Scientist: A leucine lies exposed on a strand of aspartate 1-decarboxylase, in a site with many polar and charged residues. That enzyme is the target, and the binder is a nanobody.

The target sequence is: MQKIILNSKIHRMLVTNKNINYEGSIEIDKEILDLSNIHEGEMVQVVNLNTGERFETYTIAGKPGSRVCALNGGAARKGEIGDLLLIMSYCIIDLDKIETHKPTILIMGEGNEVKAKK

The starting binder is: EVQLQASGGGFVQPGGSLRLSCAASGYTGSIAYMGWFRQAPGKEREFVSAILLRGGIFTYYADSVKGRFTISRDNSKNTVYLQMNSLRAEDTATYYCAPPNGPNLALSPSEYDYWGQGTQVTVSS

This is the structural model for those sequences.
Amino acid sequence: MQKIILNSKIHRMLVTNKNINYEGSIEIDKEILDLSNIHEGEMVQVVNLNTGERFETYTIAGKPGSRVCALNGGAARKGEIGDLLLIMSYCIIDLDKIETHKPTILIMGEGNEVKAKK
Amino acid sequence: EVQLQASGGGFVQPGGSLRLSCAASGYTGSIAYMGWFRQAPGKEREFVSAILLRGGIFTYYADSVKGRFTISRDNSKNTVYLQMNSLRAEDTATYYCAPPNGPNLALSPSEYDYWGQGTQVTVSS
């Protein structure tokens, strides 16, 4: 039996950009994706902490060190520049591996600097 | 219509400090970012710093000023500040504040149409 379980979480990521005319995605600084164990193209669930909106999209890699978080295409309708997001990825694991599974959690600080990694 | 007024320039010795102000008046409700640019005689306008005007805190700096300049805002006064420390002769320029044409952070002067009069910063050697 397999379970869908939290793989990674980026907590309090600030929206820096909106591009309604781009392909639908969430664009995240490559360095932040790497630290969070989220790969480009990976499906993520996004919660807008300012509005309560929830949606799913895929990630694309932004310029390393830019600290970018862009809501592209249809995702741009789910938030405003300046909003804070919760970004989560999930994985499928065997039931007998759940007890040893440890998700990656990034806690973001001001300006999308990484405050902590758990 | 937005009116932007940069002020606080002056003459300072190398290693000195100045604080620039950018006061906004008129309609500012759709502006998400404010940028600072500078232009030395005979050179092109170059990006210095930008700040997010609403929501959480986000600042961005050109590599040449990172660690020496600090951008901040006071939304009760519709004013953005640029604290310039450890000034060098290379910082001598006219400094401009401007919002980008679109909603996003923009680093190129080609993304900005509205430039007010700047404020002169002169670092004497």

How do they meet?

Colleague: Every structure and outcome here is a computed prediction, not an assay result. Numbering runs sequentially along each chain, with no antibody scheme. Your leucine is target L14, and the binder's CDR2 loop lies across it. CDR1 meets target T16 and I81, while CDR3 reaches target N17 to N19. Each mutant is compared with the parent sequence, meaning the best design so far.

Scientist: Binder S108, in CDR3, has no lasting contact with the target. Would S108G tighten or loosen the grip?

Colleague: Neither, the predictions suggest. Glycine makes no lasting contact either, so the lost hydroxyl probably matters little. The parent sequence stays.

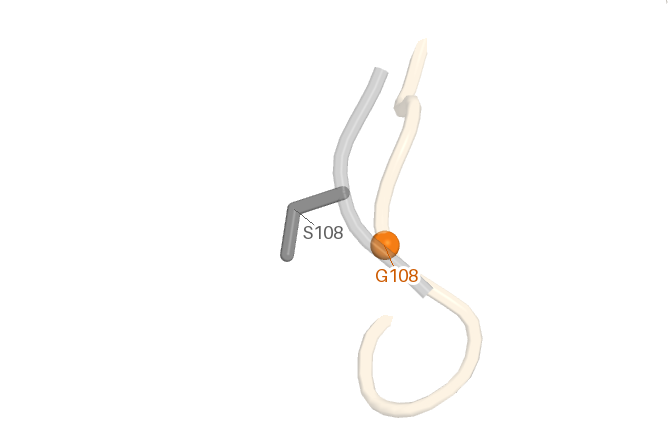
The binder's S108G edit, with the old side chain gray and the new orange; target residues, blue in close-ups, are too distant to appear here. Only one of the repeated predictions is pictured each time, with dashes for its possible hydrogen bonds; the text counts only contacts that most of the models share.

Scientist: Binder Y33, in CDR1, hydrogen-bonds to the backbone of target T16 and rests against I81. Is Y33N likely to strengthen binding?

Colleague: No, it is predicted to weaken it greatly, and the mutant cannot be placed reliably on the target. Asparagine is presumably too short to supply both the hydrogen bond and the packing. Y33 stays.

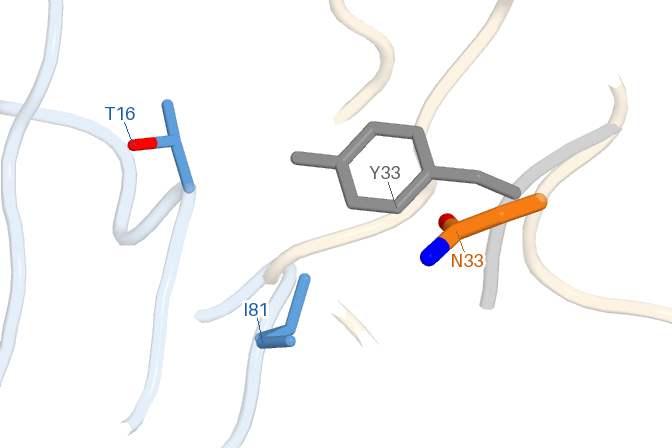
Y33N laid onto the parent's pose, with target T16 and I81.

Scientist: Its neighbour A32 also lies against target I81. Tighter or looser binding after A32S?

Colleague: Neither, really, as modelled. Serine keeps that contact, so either small side chain seems to fit. The edit is not carried forward.

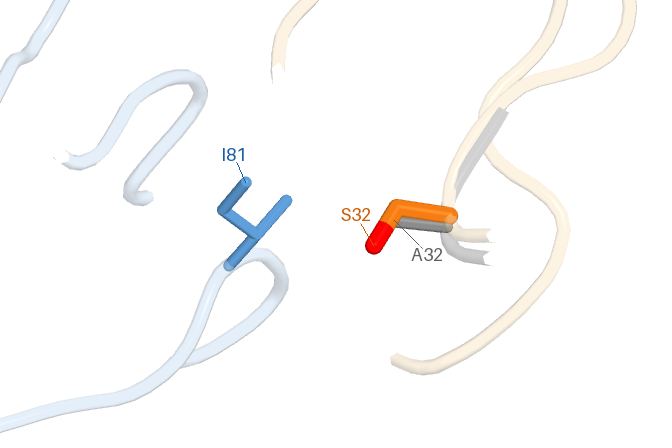
A32S beside target I81.

Scientist: Binder G55, in CDR2, only grazes target G82. What happens to affinity when G55A is introduced?

Colleague: Predicted affinity holds steady, and the parent sequence stands. Alanine still just grazes G82. Binder Y60 gains contact with target S66, while binder R54 and G56 lose their hydrogen bonds to the target backbone at I81 and G82. These changes may offset each other.

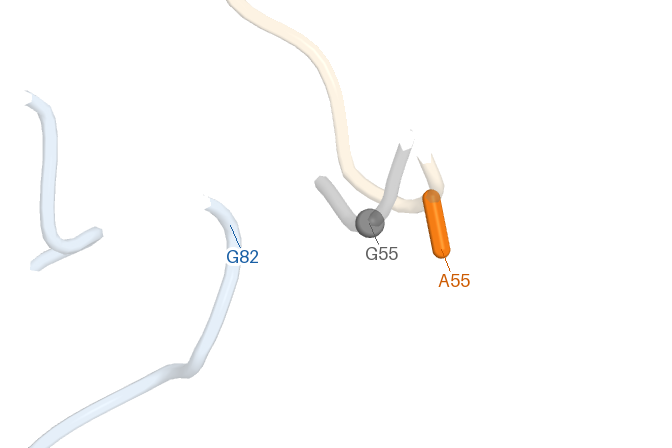
G55A beside target G82.

Scientist: The backbone of binder T59, in CDR2, hydrogen-bonds to target R67. I wonder whether T59Q makes this a weaker binder.

Colleague: Not weaker, just about equivalent in the predictions. Glutamine keeps the bond, as suits an interaction made by the main chain. The parent sequence is unchanged.

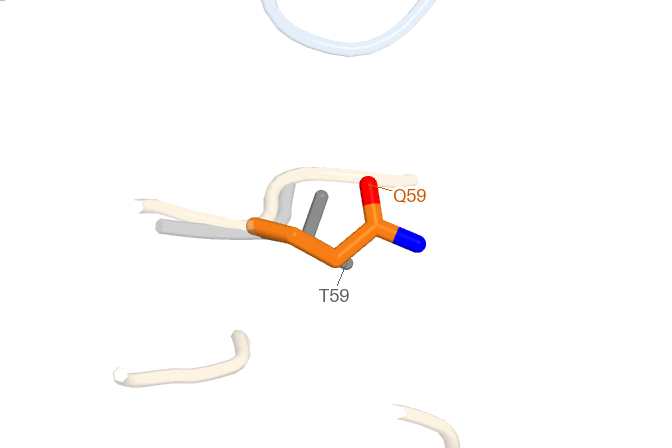
T59Q, with no target residue near enough to be drawn.

Scientist: Binder L52, in CDR2, sits against target L14. Would L52H tighten or loosen the grip?

Colleague: Loosen it sharply, by prediction, and no dependable bound arrangement emerges. A polar ring is probably a poor substitute in a hydrophobic contact between leucines. L52 stays.

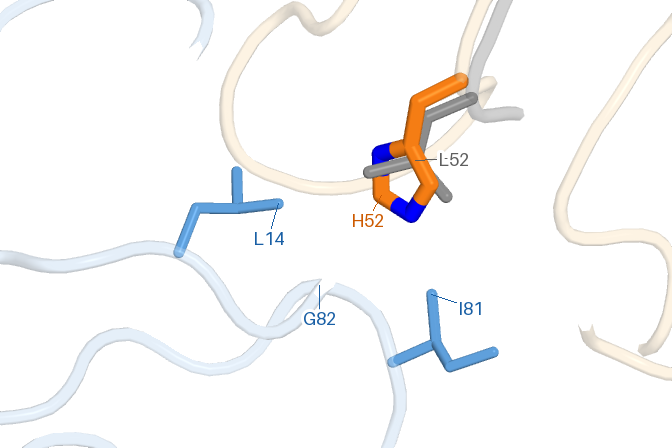
L52H with target L14, I81 and G82.

Scientist: Binder F58, in CDR2, nestles among target L14, T16, R67 and G111. Is F58Y likely to strengthen binding?

Colleague: No, it is expected to weaken it, so F58 stays. Tyrosine gains a hydrogen bond to the backbone of target S66 but stops packing against R67, and binder G56 loses its backbone bond to target G82. Accommodating the hydroxyl may shift the loop at a cost the new bond cannot repay.

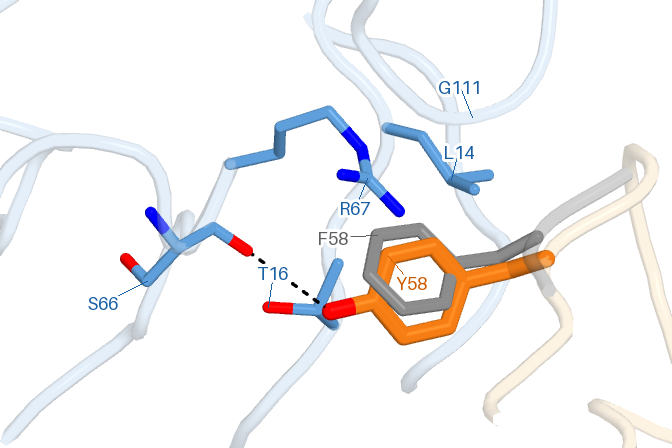
F58Y among target L14, T16, S66, R67 and G111.

Scientist: Back to binder L52 and its contact with target L14. Tighter or looser after L52D?

Colleague: Far looser, as computed, with no trustworthy placement of the binder. Burying a carboxylate against leucine would cost it its water and offer no partner in return, which may explain the loss. The edit is dropped.

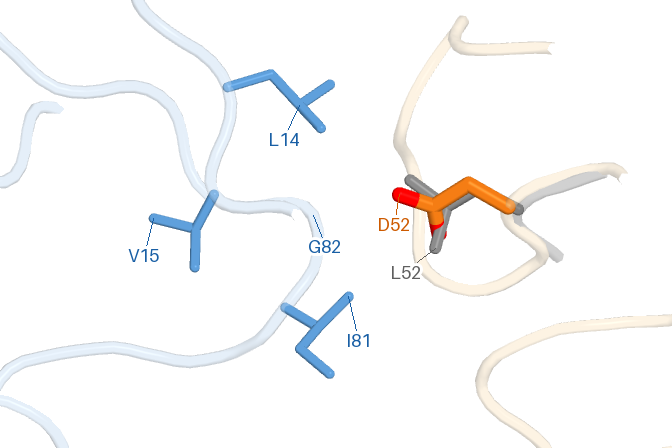
L52D laid onto the parent's pose, with target L14, V15, I81 and G82.

Scientist: What happens to affinity when L52Y puts an aromatic ring at that same contact with target L14?

Colleague: Predicted affinity falls steeply, and the binding geometry is again uncertain. Tyrosine may simply be too bulky. Together with histidine and aspartate, it suggests that this spot needs both leucine's shape and its nonpolar character. The parent sequence keeps L52.

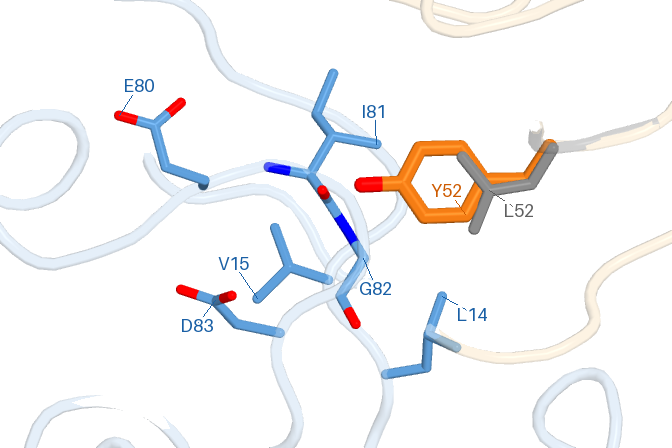
L52Y laid onto the parent's pose, with target L14, V15 and E80 to D83.

Scientist: Binder G55 offers only that glancing touch on target G82. Can you tell me whether G55K makes a weaker binder?

Colleague: Not weaker; predicted to be stronger, in fact. Lysine lies against target G82 and D83 and forms a salt bridge with D83. Binder Y60 gains contact with target S66, and binder P103 with target I81, while the hydrogen bonds from binder R54 and G56 disappear. G55A shares most of those side effects without a gain, so reaching D83 plausibly makes the difference. This mutant becomes the parent sequence.

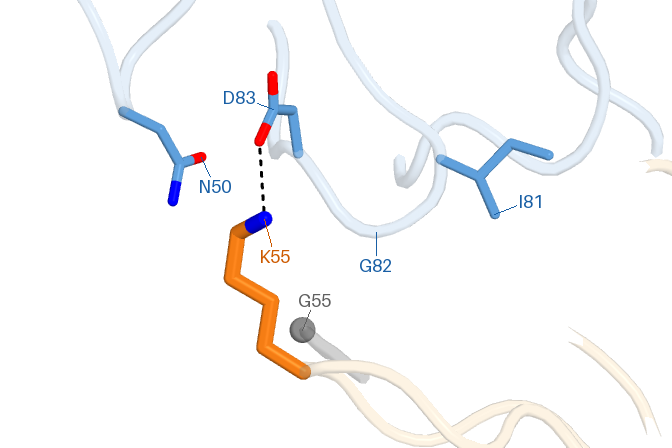
G55K with target N50, I81, G82 and D83.

Scientist: Binder I57, in CDR2, leans on target E110 and makes a backbone-to-backbone hydrogen bond with G111. Would I57V tighten or loosen the grip?

Colleague: Neither, likely, going by the predictions. Valine preserves both interactions, so isoleucine's extra carbon appears dispensable. The parent sequence keeps I57.

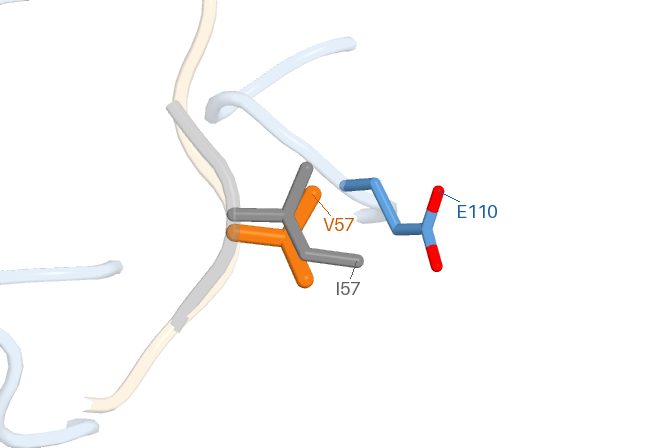
I57V beside target E110.

Scientist: Binder G56, in CDR2, now just brushes target L14. Is G56F likely to strengthen binding?

Colleague: Yes, that is the prediction. The ring settles against target L14 and L84, probably covering hydrophobic surface that glycine leaves open. Binder R54 gains contact with target G82, while binder K55 loses both its G82 contact and its salt bridge to D83. Even so, G56F joins G55K in the parent sequence.

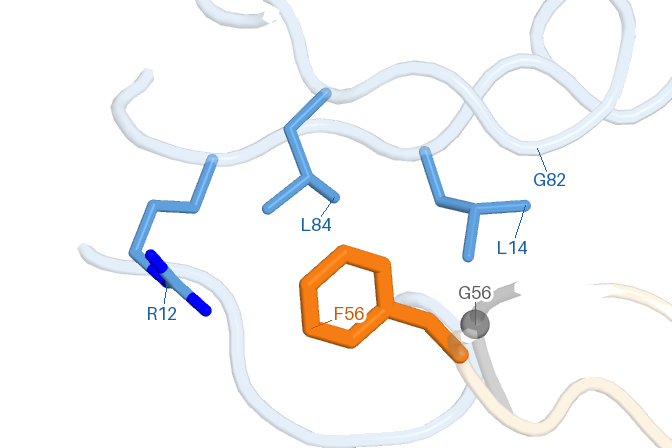
G56F with target R12, L14, G82 and L84.

Scientist: Binder N104, in CDR3, rests on target N17 and hydrogen-bonds to N19 and the backbone of K18. Tighter or looser after N104K?

Colleague: Looser, as modelled. Lysine keeps the N17 contact but loses those hydrogen bonds. Binder P103 picks up a backbone bond with target K18, and binder Y33 slips off target I81. Asparagine's short amide seems better matched to this polar stretch, and it stays.

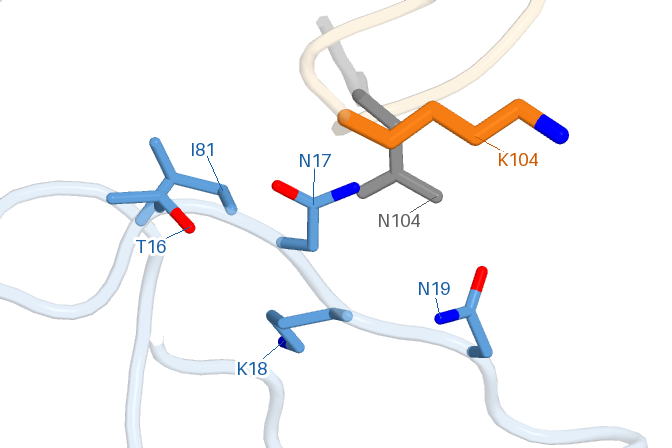
N104K with target T16 to N19 and I81.

Scientist: What happens to affinity when N104E puts an acid in place of that amide beside target N17, K18 and N19?

Colleague: Computed affinity falls, so N104 stays again. Glutamate merely skims target N17, K18 and I81. Binder Y60, D63 and L105 gain interactions with target V68, K63 and N17 respectively, but binder L52 leaves target L14, and binder P103 leaves target I81. Since longer side chains of either charge do worse, hydrogen-bond geometry is probably what counts.

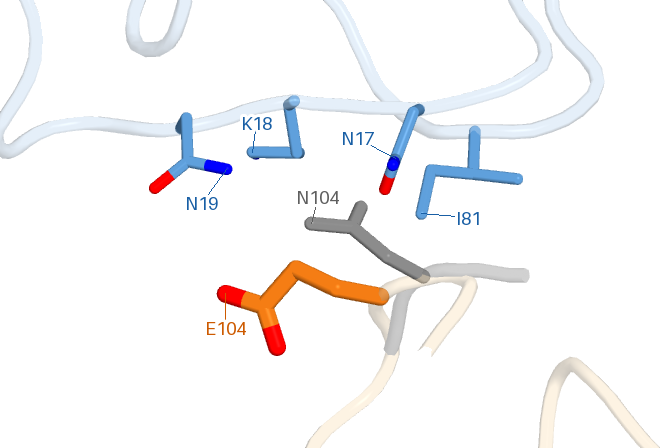
N104E with target N17, K18, N19 and I81.

Scientist: Binder Y33 still spans the target's T16 backbone and I81. I wonder whether Y33S makes a weaker binder.

Colleague: Yes, a much weaker one by prediction, with no convincing bound structure. Serine has a hydroxyl but, like asparagine, lacks tyrosine's reach and broad ring, which probably explains both results. Y33 is retained.

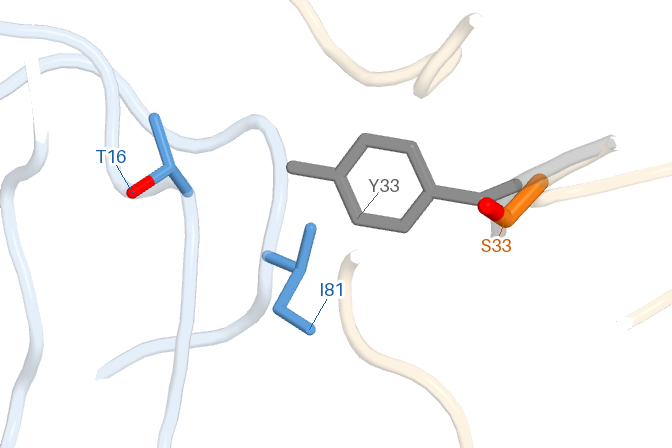
Y33S laid onto the parent's pose, with target T16 and I81.

Scientist: Binder F56 covers target L14 and L84. Would F56T tighten or loosen the grip?

Colleague: Neither is expected. Threonine touches both leucines and adds a hydrogen bond to the backbone of target G82, although binder R54 loses its contact there. An aromatic ring seems unnecessary if a smaller side chain can both pack and bond. The parent sequence keeps F56.

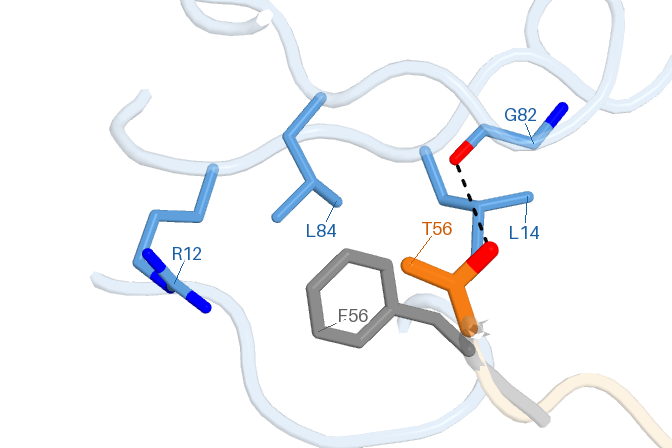
F56T with target R12, L14, G82 and L84.

Scientist: Binder R54, in CDR2, lies against target G82. Is R54Q likely to strengthen binding?

Colleague: No, predicted binding is far weaker, and R54 stays. Glutamine finds no stable contact, and binder F58 loses its hold on target R67, although binder K55 regains target G82 and the D83 salt bridge. The contacts do not explain so large a drop, since F56T loses the R54 contact without harm.

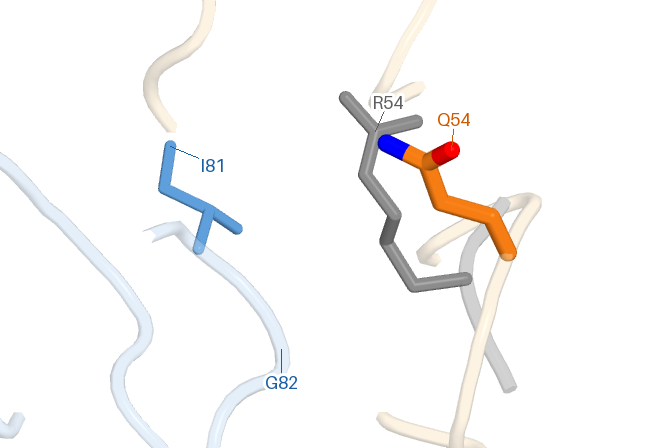
R54Q with target I81 and G82.

Scientist: Binder T59 engages target R67 through its backbone alone. Tighter or looser after T59W?

Colleague: Tighter, as computed. Tryptophan keeps the backbone bond and spreads over target E110, G111 and E113. The backbone of binder L105 gains a hydrogen bond to target N17, while binder P103 leaves target I81. The broad ring probably covers surface that neither threonine nor glutamine engages. T59W enters the parent sequence.

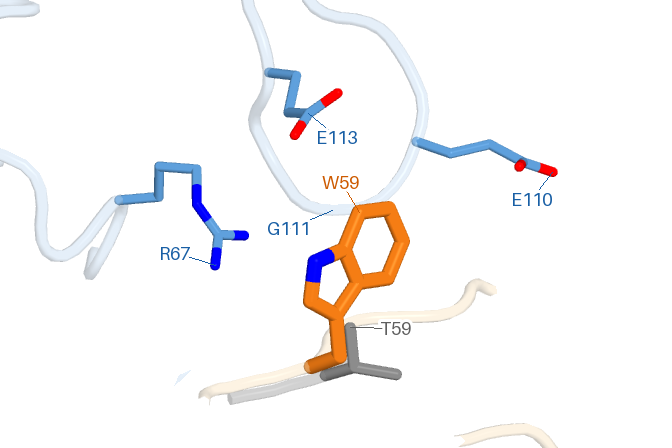
T59W with target R67, E110, G111 and E113.

Scientist: Which design comes out best overall?

Colleague: The one carrying G55K, G56F and T59W, all in CDR2. It is predicted to bind far better than the starting binder, and its interface is modelled with confidence.

Its sequence is: EVQLQASGGGFVQPGGSLRLSCAASGYTGSIAYMGWFRQAPGKEREFVSAILLRKFIFWYYADSVKGRFTISRDNSKNTVYLQMNSLRAEDTATYYCAPPNGPNLALSPSEYDYWGQGTQVTVSS

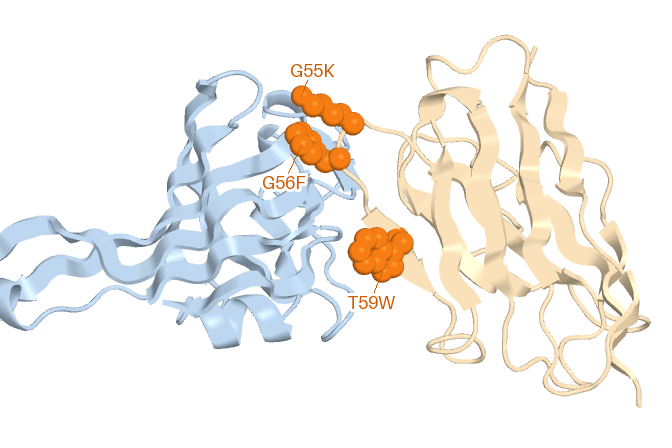
The whole final complex, with the target pale blue, the binder pale orange and side chains that differ from the start as orange spheres.

Scientist: So what does this target want from a binder?

Colleague: The predictions favor keeping a set of anchors. Binder Y33 supplies a long aromatic side chain that reaches the target's T16 backbone and I81. Binder L52 gives target L14 an aliphatic partner, and binder F58 sets a plain nonpolar ring against target T16, R67 and G111. Binder N104 offers a short amide to target N17 through N19. Arginine is also favored over glutamine at binder position 54, for reasons that remain unclear.

Around those anchors, they favor CDR2 side chains that reach more of the target: lysine at 55, though its salt bridge does not persist, phenylalanine or threonine at 56 against target L84, and tryptophan at 59 over target E110, G111 and E113. Conservative edits at binder positions 32 and 57, or trimming the distant S108, make little predicted difference.

They argue against shrinking Y33, putting polar, charged or bulky groups at L52, adding a hydroxyl to F58, or swapping N104 for a longer charged residue. A new hydrogen bond or salt bridge does not guarantee better predicted binding, so each edit needs judging by what it disturbs as well as what it adds.